The target is Smu12A: MRQHHHRRDASEAAEWFAGRLPEGWFTGDPTVTVDREEITVIGTLPDVEGESEARASGRAAKFREETRGERMRIADEAQDRFGRKVSWGVQVRSGDKTERIMFTHIAVPVMTRLKQPERQVLDTLVDAGVARSRSDALAWSVRLVGQHADEWLAKLRDAMQAVDDLRAEGPGV

The starting minibinder is: NKLEKLIEAYIFFKIIAEIIYDEAMKQLKEKATPENIEKFEKDFMKMYKETVKEFKEEIEEEEENQ

Here is the predicted structure of the unmutated complex.
Amino acid sequence: MRQHHHRRDASEAAEWFAGRLPEGWFTGDPTVTVDREEITVIGTLPDVEGESEARASGRAAKFREETRGERMRIADEAQDRFGRKVSWGVQVRSGDKTERIMFTHIAVPVMTRLKQPERQVLDTLVDAGVARSRSDALAWSVRLVGQHADEWLAKLRDAMQAVDDLRAEGPGV
Amino acid sequence: NKLEKLIEAYIFFKIIAEIIYDEAMKQLKEKATPENIEKFEKDFMKMYKETVKEFKEEIEEEEENQ
């Protein structure tokens, strides 16, 4: 029996975490995102003016280690209540930049079938040392799509505008 | 409608394929032998051309159904 239809509604997860998290952890409410597989909780660590990037990174690492036990307990409670695993992260500010550091990443299996031309492209990336496996090459391709989102959205918008312009002119105009 | 979605998907594929090709070539030129680079170019172009052909066939079929 598939279990995803038995998961409870998680619309109140953000408020639950805001009330459940220890008060000394984060500045303000955490950012809570829910999808089918997980709840992601990202909290902002207290700001330290003038802190170097290296010191901020060390402070995040210290937070990760010192809170591990309590984060595990909170994640267990959230899994019981909302039916999702919890992924944690923090935001730290260093100078004018804010860095997001994720402590855990949930990877889920995704099944697909690829035709020979697609497989050969992935295998060439593996043979060349760019990717470690077919699965890595595929995941890398998906990450590129996300990383270049502004670029391909702008190009798509321009191309669809050109199509719309041709349709407005009509063949017989 | 279905025809408009097919055209949009075709254009999206072309845009994404170019982005992926450009980044792959950048990494290959840093790490791979000339032989591996040439093989990637050939294999990628084969996959690209076959995918474009499939899109065009689907679009033509949908136009005949309109």

All structures and binding outcomes described here are computed predictions, not laboratory measurements.

The first variant applies F40S+M47I to the starting design, which serves as the template until a better design replaces it. Both residues lie on the binder's second helix, where F40 rests on target T124 and L125, and M47 on target P117, E118 and V121. Predicted engagement of the target wanes sharply, and the swaps are dropped. No reliable bound arrangement emerges. Loss of nonpolar surface is a plausible cause, though the two swaps cannot be judged separately.

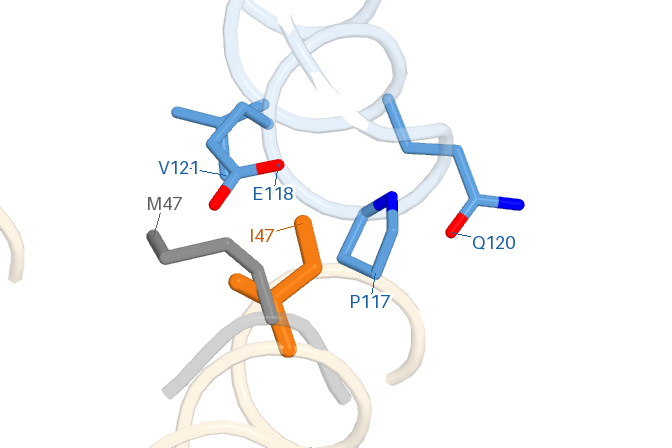
M47I beside target P117, E118, Q120 and V121, with the old side chain gray, the new one orange and the target's residues blue. Here and below, any dashes link polar atoms that lie close in one sampled model; the description keeps to bonds found in a majority of the models.

E4V, near the start of the binder's first helix, replaces a glutamate that forms a salt bridge with target R167. The variant is predicted to perform better than the template, and takes its place. V4 only grazes target M160, so new packing hardly explains the gain. An exposed salt bridge is often worth little, and a negative charge may be unwelcome near target D164.

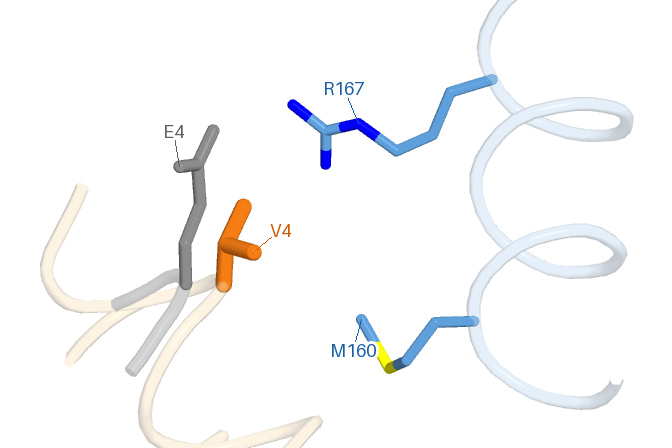
E4V with target M160 and R167.

F12T changes a first-helix phenylalanine that lies against target W152. Relative to the template, the swap strengthens the modelled association and is carried forward. T12 still meets W152, so the partner is the same. Perhaps a compact side chain fits beside the bulky indole more easily than a second ring does.

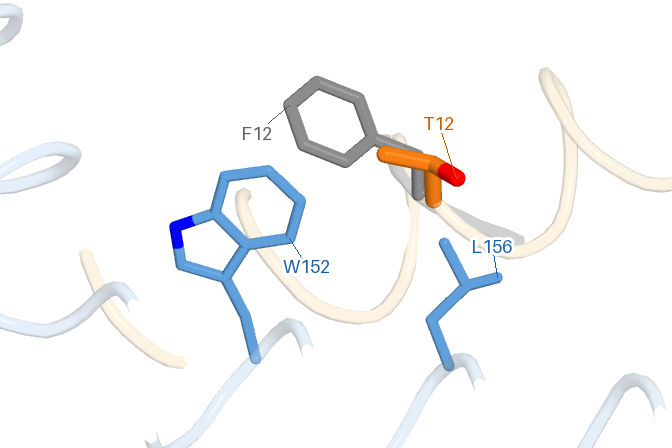
F12T with target W152 and L156.

Q27G removes a side chain that leans on target W140 from late in the first helix. For this binder, the swap is computed to be roughly binding-neutral, and the template keeps Q27. G27 just brushes target V130, while binder E23 gains contact with target H148. Either the glutamine contributes little or the new contact offsets its loss.

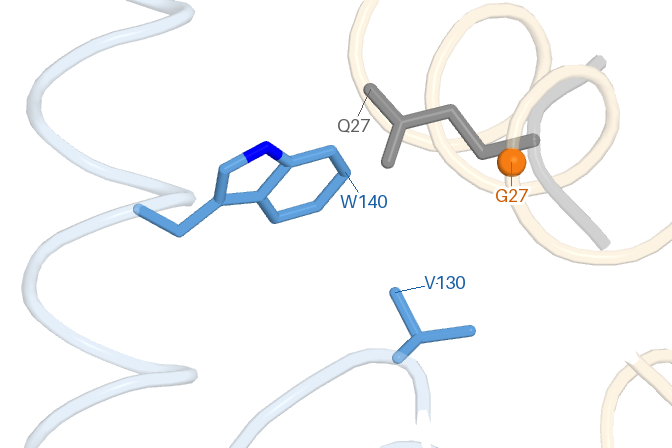
Q27G with target V130 and W140.

I20Y+F44Y puts a tyrosine on each binder helix, where I20 touches target L144 and F44 touches target V121. The variant's predicted binding underperforms the template's, and neither swap is kept. Y20 reaches target W140, S141 and L144 and hydrogen-bonds to S141, while Y44 stays on V121. Binder Q27 and N36 gain hydrogen bonds to target W140 and the D127 backbone, respectively, and binder A32 meets target A128. However, binder I11 and T12 lose their hold on target L156, A159 and W152. The binder may be shifting, gaining at one end of the interface at greater cost to the other.

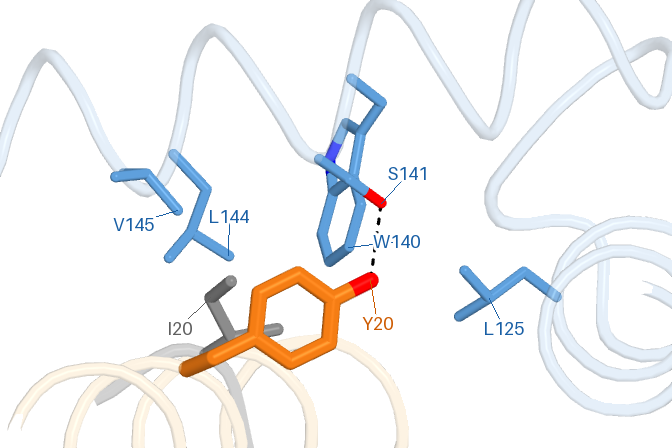
I20Y with target L125, W140, S141, L144 and V145.

D43N neutralizes a second-helix aspartate that contacts target Q120 and V121 and hydrogen-bonds to target T124. Modelled engagement persists essentially unchanged, and the template stands. N43 still meets Q120 and V121, but neither it nor binder K39 now hydrogen-bonds to T124. Those bonds seem to add little, as is common where water can substitute.

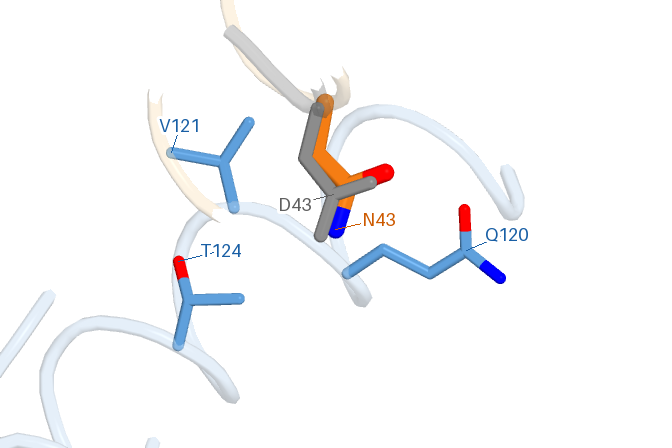
D43N with target Q120, V121 and T124.

I19Y+E23T+K39Q alters both binder helices. On the first, I19 sits against target H148, E151 and W152, and E23 against target L144; on the second, K39 touches and hydrogen-bonds to target T124. The variant is expected to perform far worse than the template and is set aside. It cannot be placed on the target with confidence. A tyrosine may crowd the site that I19 fills, but the other swaps could also be responsible.

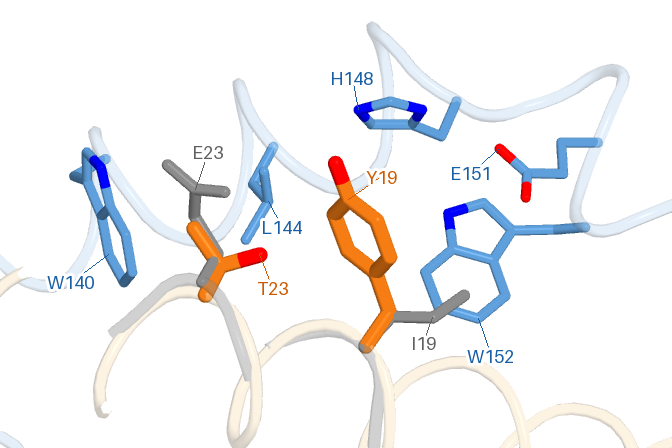
I19Y+E23T with target W140, L144, H148, E151 and W152.

E8M+T12F+E54K restores the original phenylalanine and replaces two glutamates. In the template, E8 lies along target L156 and M160, T12 meets target W152, and second-helix E54 pairs with target K115. Together the swaps greatly weaken the computed association and are discarded. No dependable complex is available to inspect. The reversion undoes an earlier gain, and K54 may repel K115, though the share of each swap is unknown.

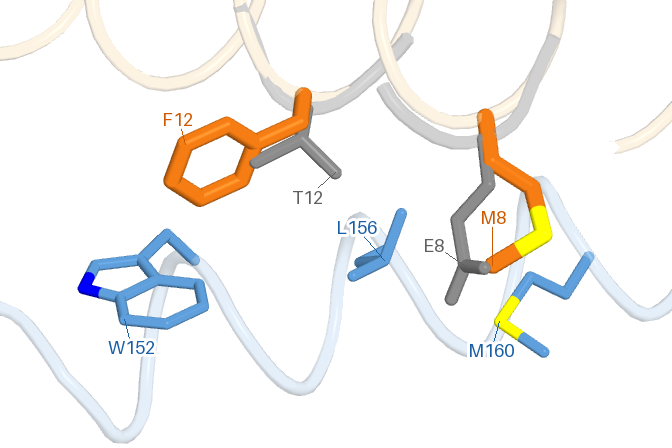
E8M+T12F with target W152, L156 and M160.

I19W+Q27A enlarges the first-helix residue facing target H148, E151 and W152, and shortens the one touching target W140. The pair is predicted to hinder binding severely, so the template is retained. The binder finds no convincing position on the target. Since position 27 tolerates even glycine, suspicion falls on W19, whose indole is probably too large for the site.

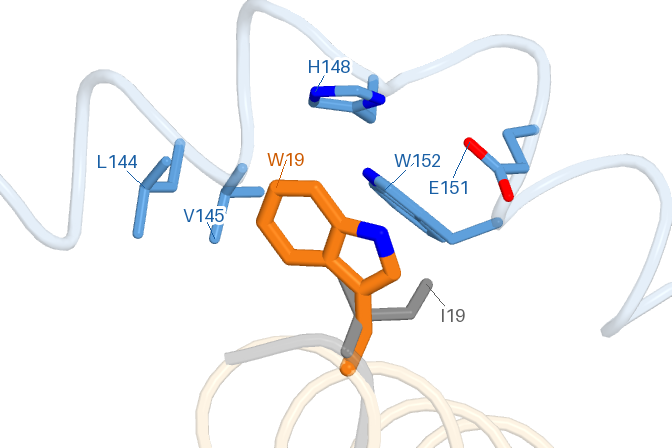
I19W with target L144, V145, H148, E151 and W152.

I11A trims a first-helix isoleucine nestled against target L156 and A159. The variant's modelled binding falls short of the template's, and I11 stays. A11 makes only faint contact with L156. Alanine suits a helix well, so the likely cost is lost hydrophobic packing: a methyl group cannot span the gap that isoleucine fills.

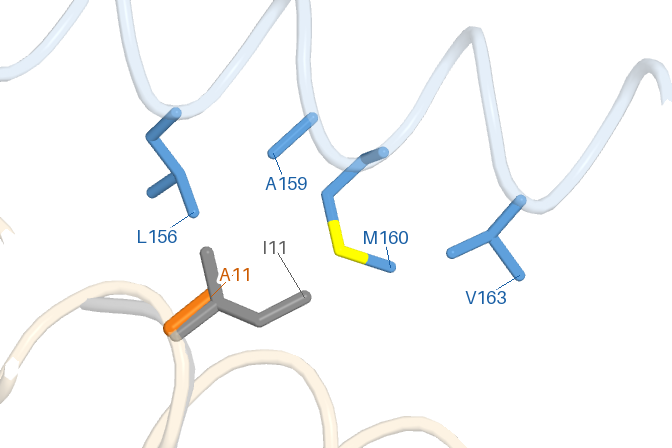
I11A with target L156, A159, M160 and V163.

V4R+I16L changes two first-helix residues: V4, which skims target M160 and R167, and I16, which rests on target V145 and W152. Predicted engagement intensifies, and this variant becomes the template. R4 lies against M160 and forms a salt bridge with target D164, L16 keeps the isoleucine's partners, and binder E23 picks up target W140. Arginine offers an attractive explanation, with an aliphatic stem for the methionine and a positive tip for the aspartate, but leucine's different shape may contribute too.

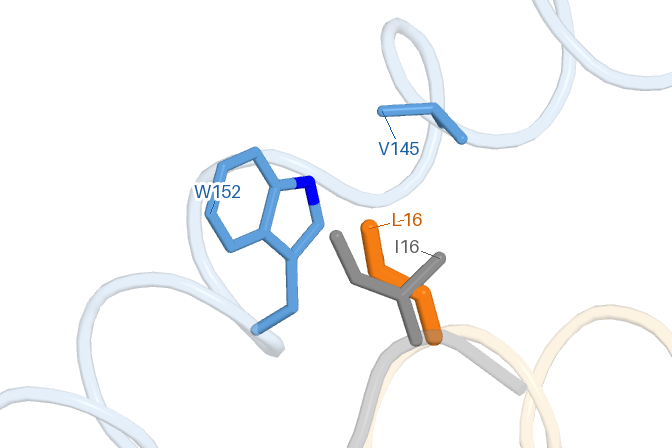
I16L with target V145 and W152.

In I7N+E50M, the outgoing residues are first-helix I7, which covers target V163, and second-helix E50, which scarcely reaches target P117. Against the target, the variant is computed to perform much worse than the template, and it is not adopted. M50 settles on P117, but N7 has no lasting target contact. The likeliest reading is that uncovering V163 costs more than the methionine recovers, although neither swap is tested alone.

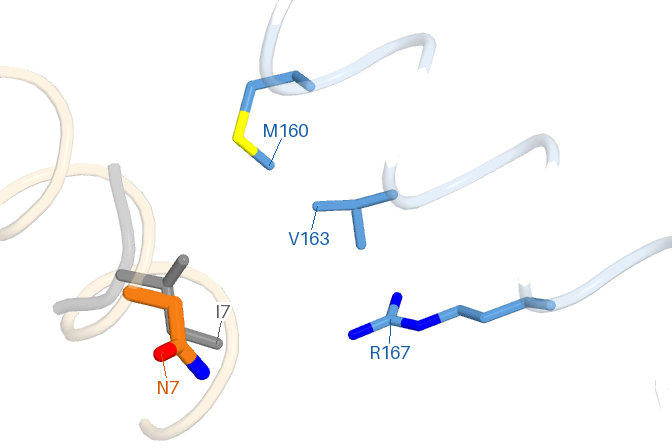
I7N with target M160, V163 and R167.

F44H exchanges the second-helix phenyl ring on target V121 for an imidazole. The swap weakens the predicted association, and the template keeps F44. H44 is left in marginal contact with V121. A smaller, more polar ring is probably a poorer partner for valine, whose side chain offers no hydrogen bond in return for displaced water.

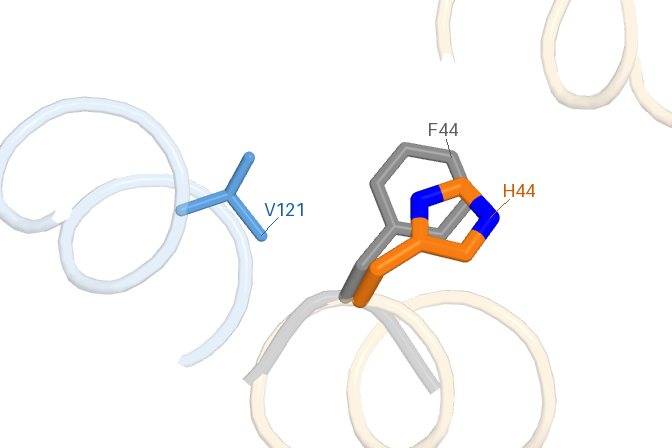
F44H with target V121.

A17M+I20W+D43L involves binder A17, which has no stable target contact; I20, which touches target L144; and D43, which meets target Q120 and hydrogen-bonds to target T124. The combination is expected to help binding, and all three swaps enter the template. W20 spreads across target V121, L125, W140 and S141 and hydrogen-bonds to S141. M17 still lacks a steady target partner, and L43 keeps only Q120. Binder E23, L28 and F40 gain contacts with target H148, L125 and V121, respectively. The indole plausibly drives the gain by filling the space between two target helices, but its effect is not isolated.

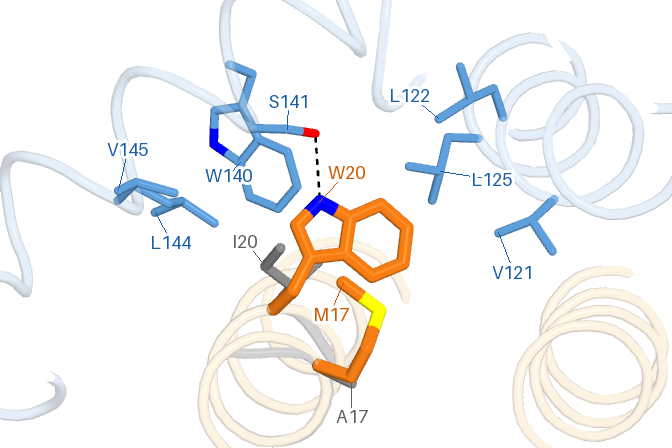
I20W+A17M with target V121, L122, L125, W140, S141, L144 and V145.

M47K places a charge on the second helix, where methionine lies across target P117, E118 and V121. Computed engagement falls steeply, and M47 is retained. No trustworthy binding geometry remains. Although lysine might in principle pair with E118, the result suggests that this site depends on nonpolar packing against the proline and valine.

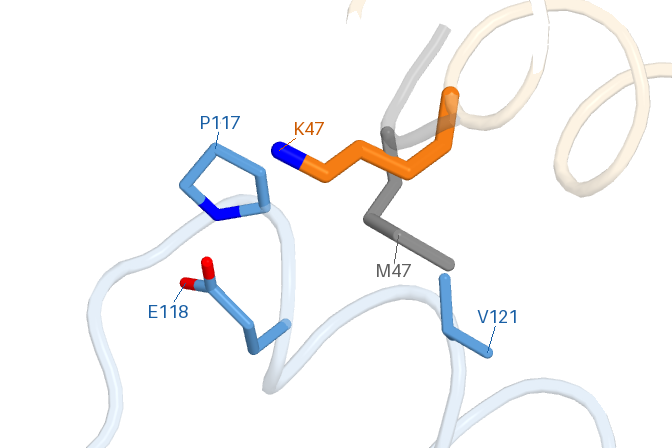
M47K with target P117, E118 and V121.

I19Y+W20F+F44I reshapes the middle of the interface. Binder I19 faces target H148, E151 and W152; W20 spans target V121, L125, W140 and S141; and F44 also meets V121. The variant's predicted binding underperforms the template's by a wide margin, and the swaps are dropped. With no credible complex, the cause is uncertain. A ring again occupies position 19, but the variant also gives up the side-chain donor for S141 and the ring at position 44.

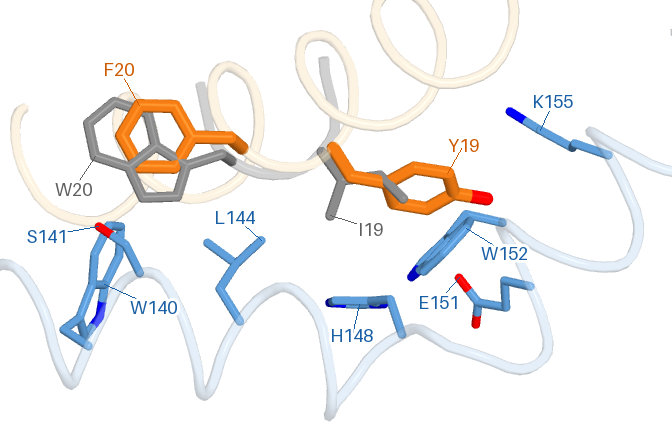
W20F+I19Y with target W140, S141, L144, H148, E151, W152 and K155.

L43Y replaces a second-helix leucine that touches target Q120. The variant is modelled to perform about on par with the template, which keeps L43. Y43 extends over target Q120, V121 and T124, while binder F40 loses T124. The tyrosine may simply take over surface that a neighbor already covers.

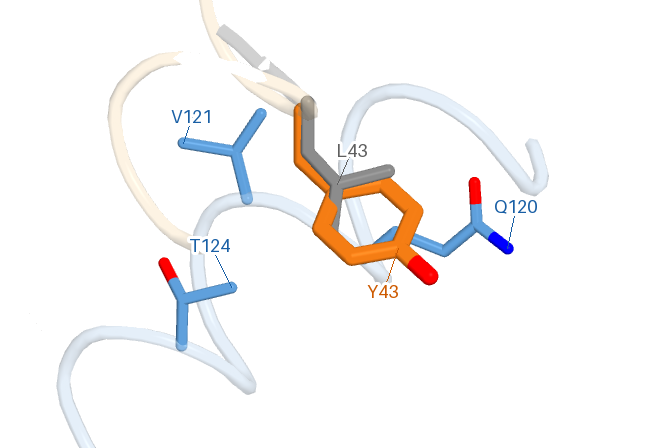
L43Y with target Q120, V121 and T124.

N36Q lengthens an amide side chain that sits against target A128, early in the second helix. The swap does not appreciably alter the predicted association and is not carried forward. Q36 still meets A128, and binder K31 gains contact with target V130. This edge of the interface appears to accept either length.

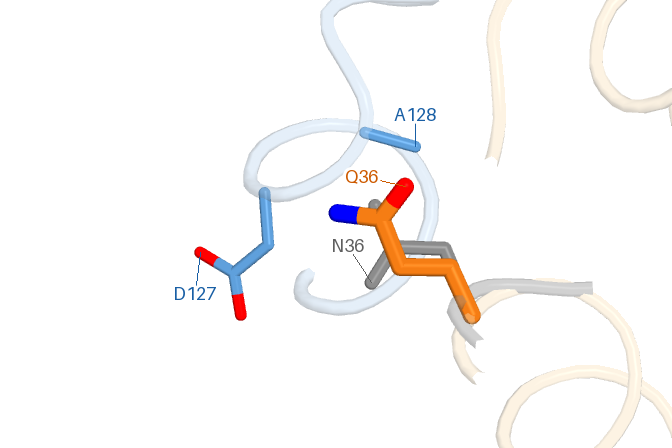
N36Q with target D127 and A128.

The best design overall is the last template, which carries E4R+F12T+I16L+A17M+I20W+D43L relative to the start. It is predicted to bind far better than the starting design, and its interface is modelled with confidence.

Its sequence is: NKLRKLIEAYITFKILMEIWYDEAMKQLKEKATPENIEKFEKLFMKMYKETVKEFKEEIEEEEENQ

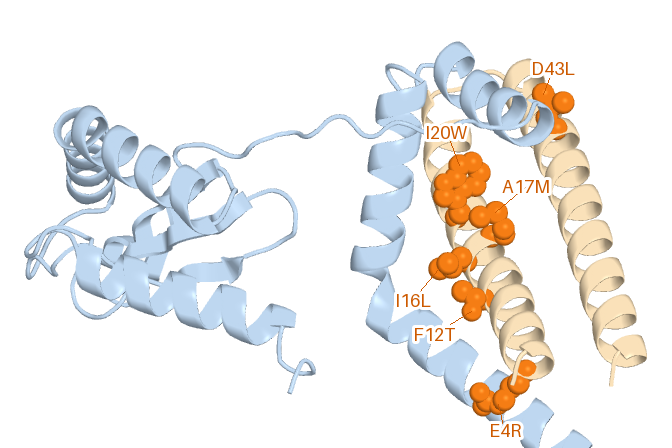
The whole final complex, with the target pale blue, the binder pale orange and the side chains that differ from the start as orange spheres.

Against Smu12A, the predictions favor a largely nonpolar face spread over two binder helices, with each side chain sized to its site. On the first helix, I11 supplies aliphatic bulk for target L156 and A159, and I7 probably does the same for target V163. Binder T12, I15, L16 and I19 surround target W152, where nonaromatic residues fare best. Threonine beats phenylalanine at position 12, and every variant with a ring at position 19 fares far worse, though always alongside other swaps.

Binder position 20 has room for tryptophan, which bridges target V121, L125 and W140 and hydrogen-bonds to S141. That bond is no guarantee of a gain, since the Y20 variant also makes it. At position 4, valine is preferred to glutamate, and an arginine paired with target D164 is favored in company with L16. On the second helix, the predictions favor keeping the hydrophobic F40, F44 and M47 over the target surface formed by P117, V121 and L125, with the clearest evidence for F44 and M47.

Binder positions 27, 36 and 43 tolerate the single swaps tried, and neither the hydrogen bonds to target T124 nor the salt bridge to target R167 appears necessary. The changes to avoid are those that shrink the hydrophobic anchors, make them polar or charged, or press aromatic bulk against target W152.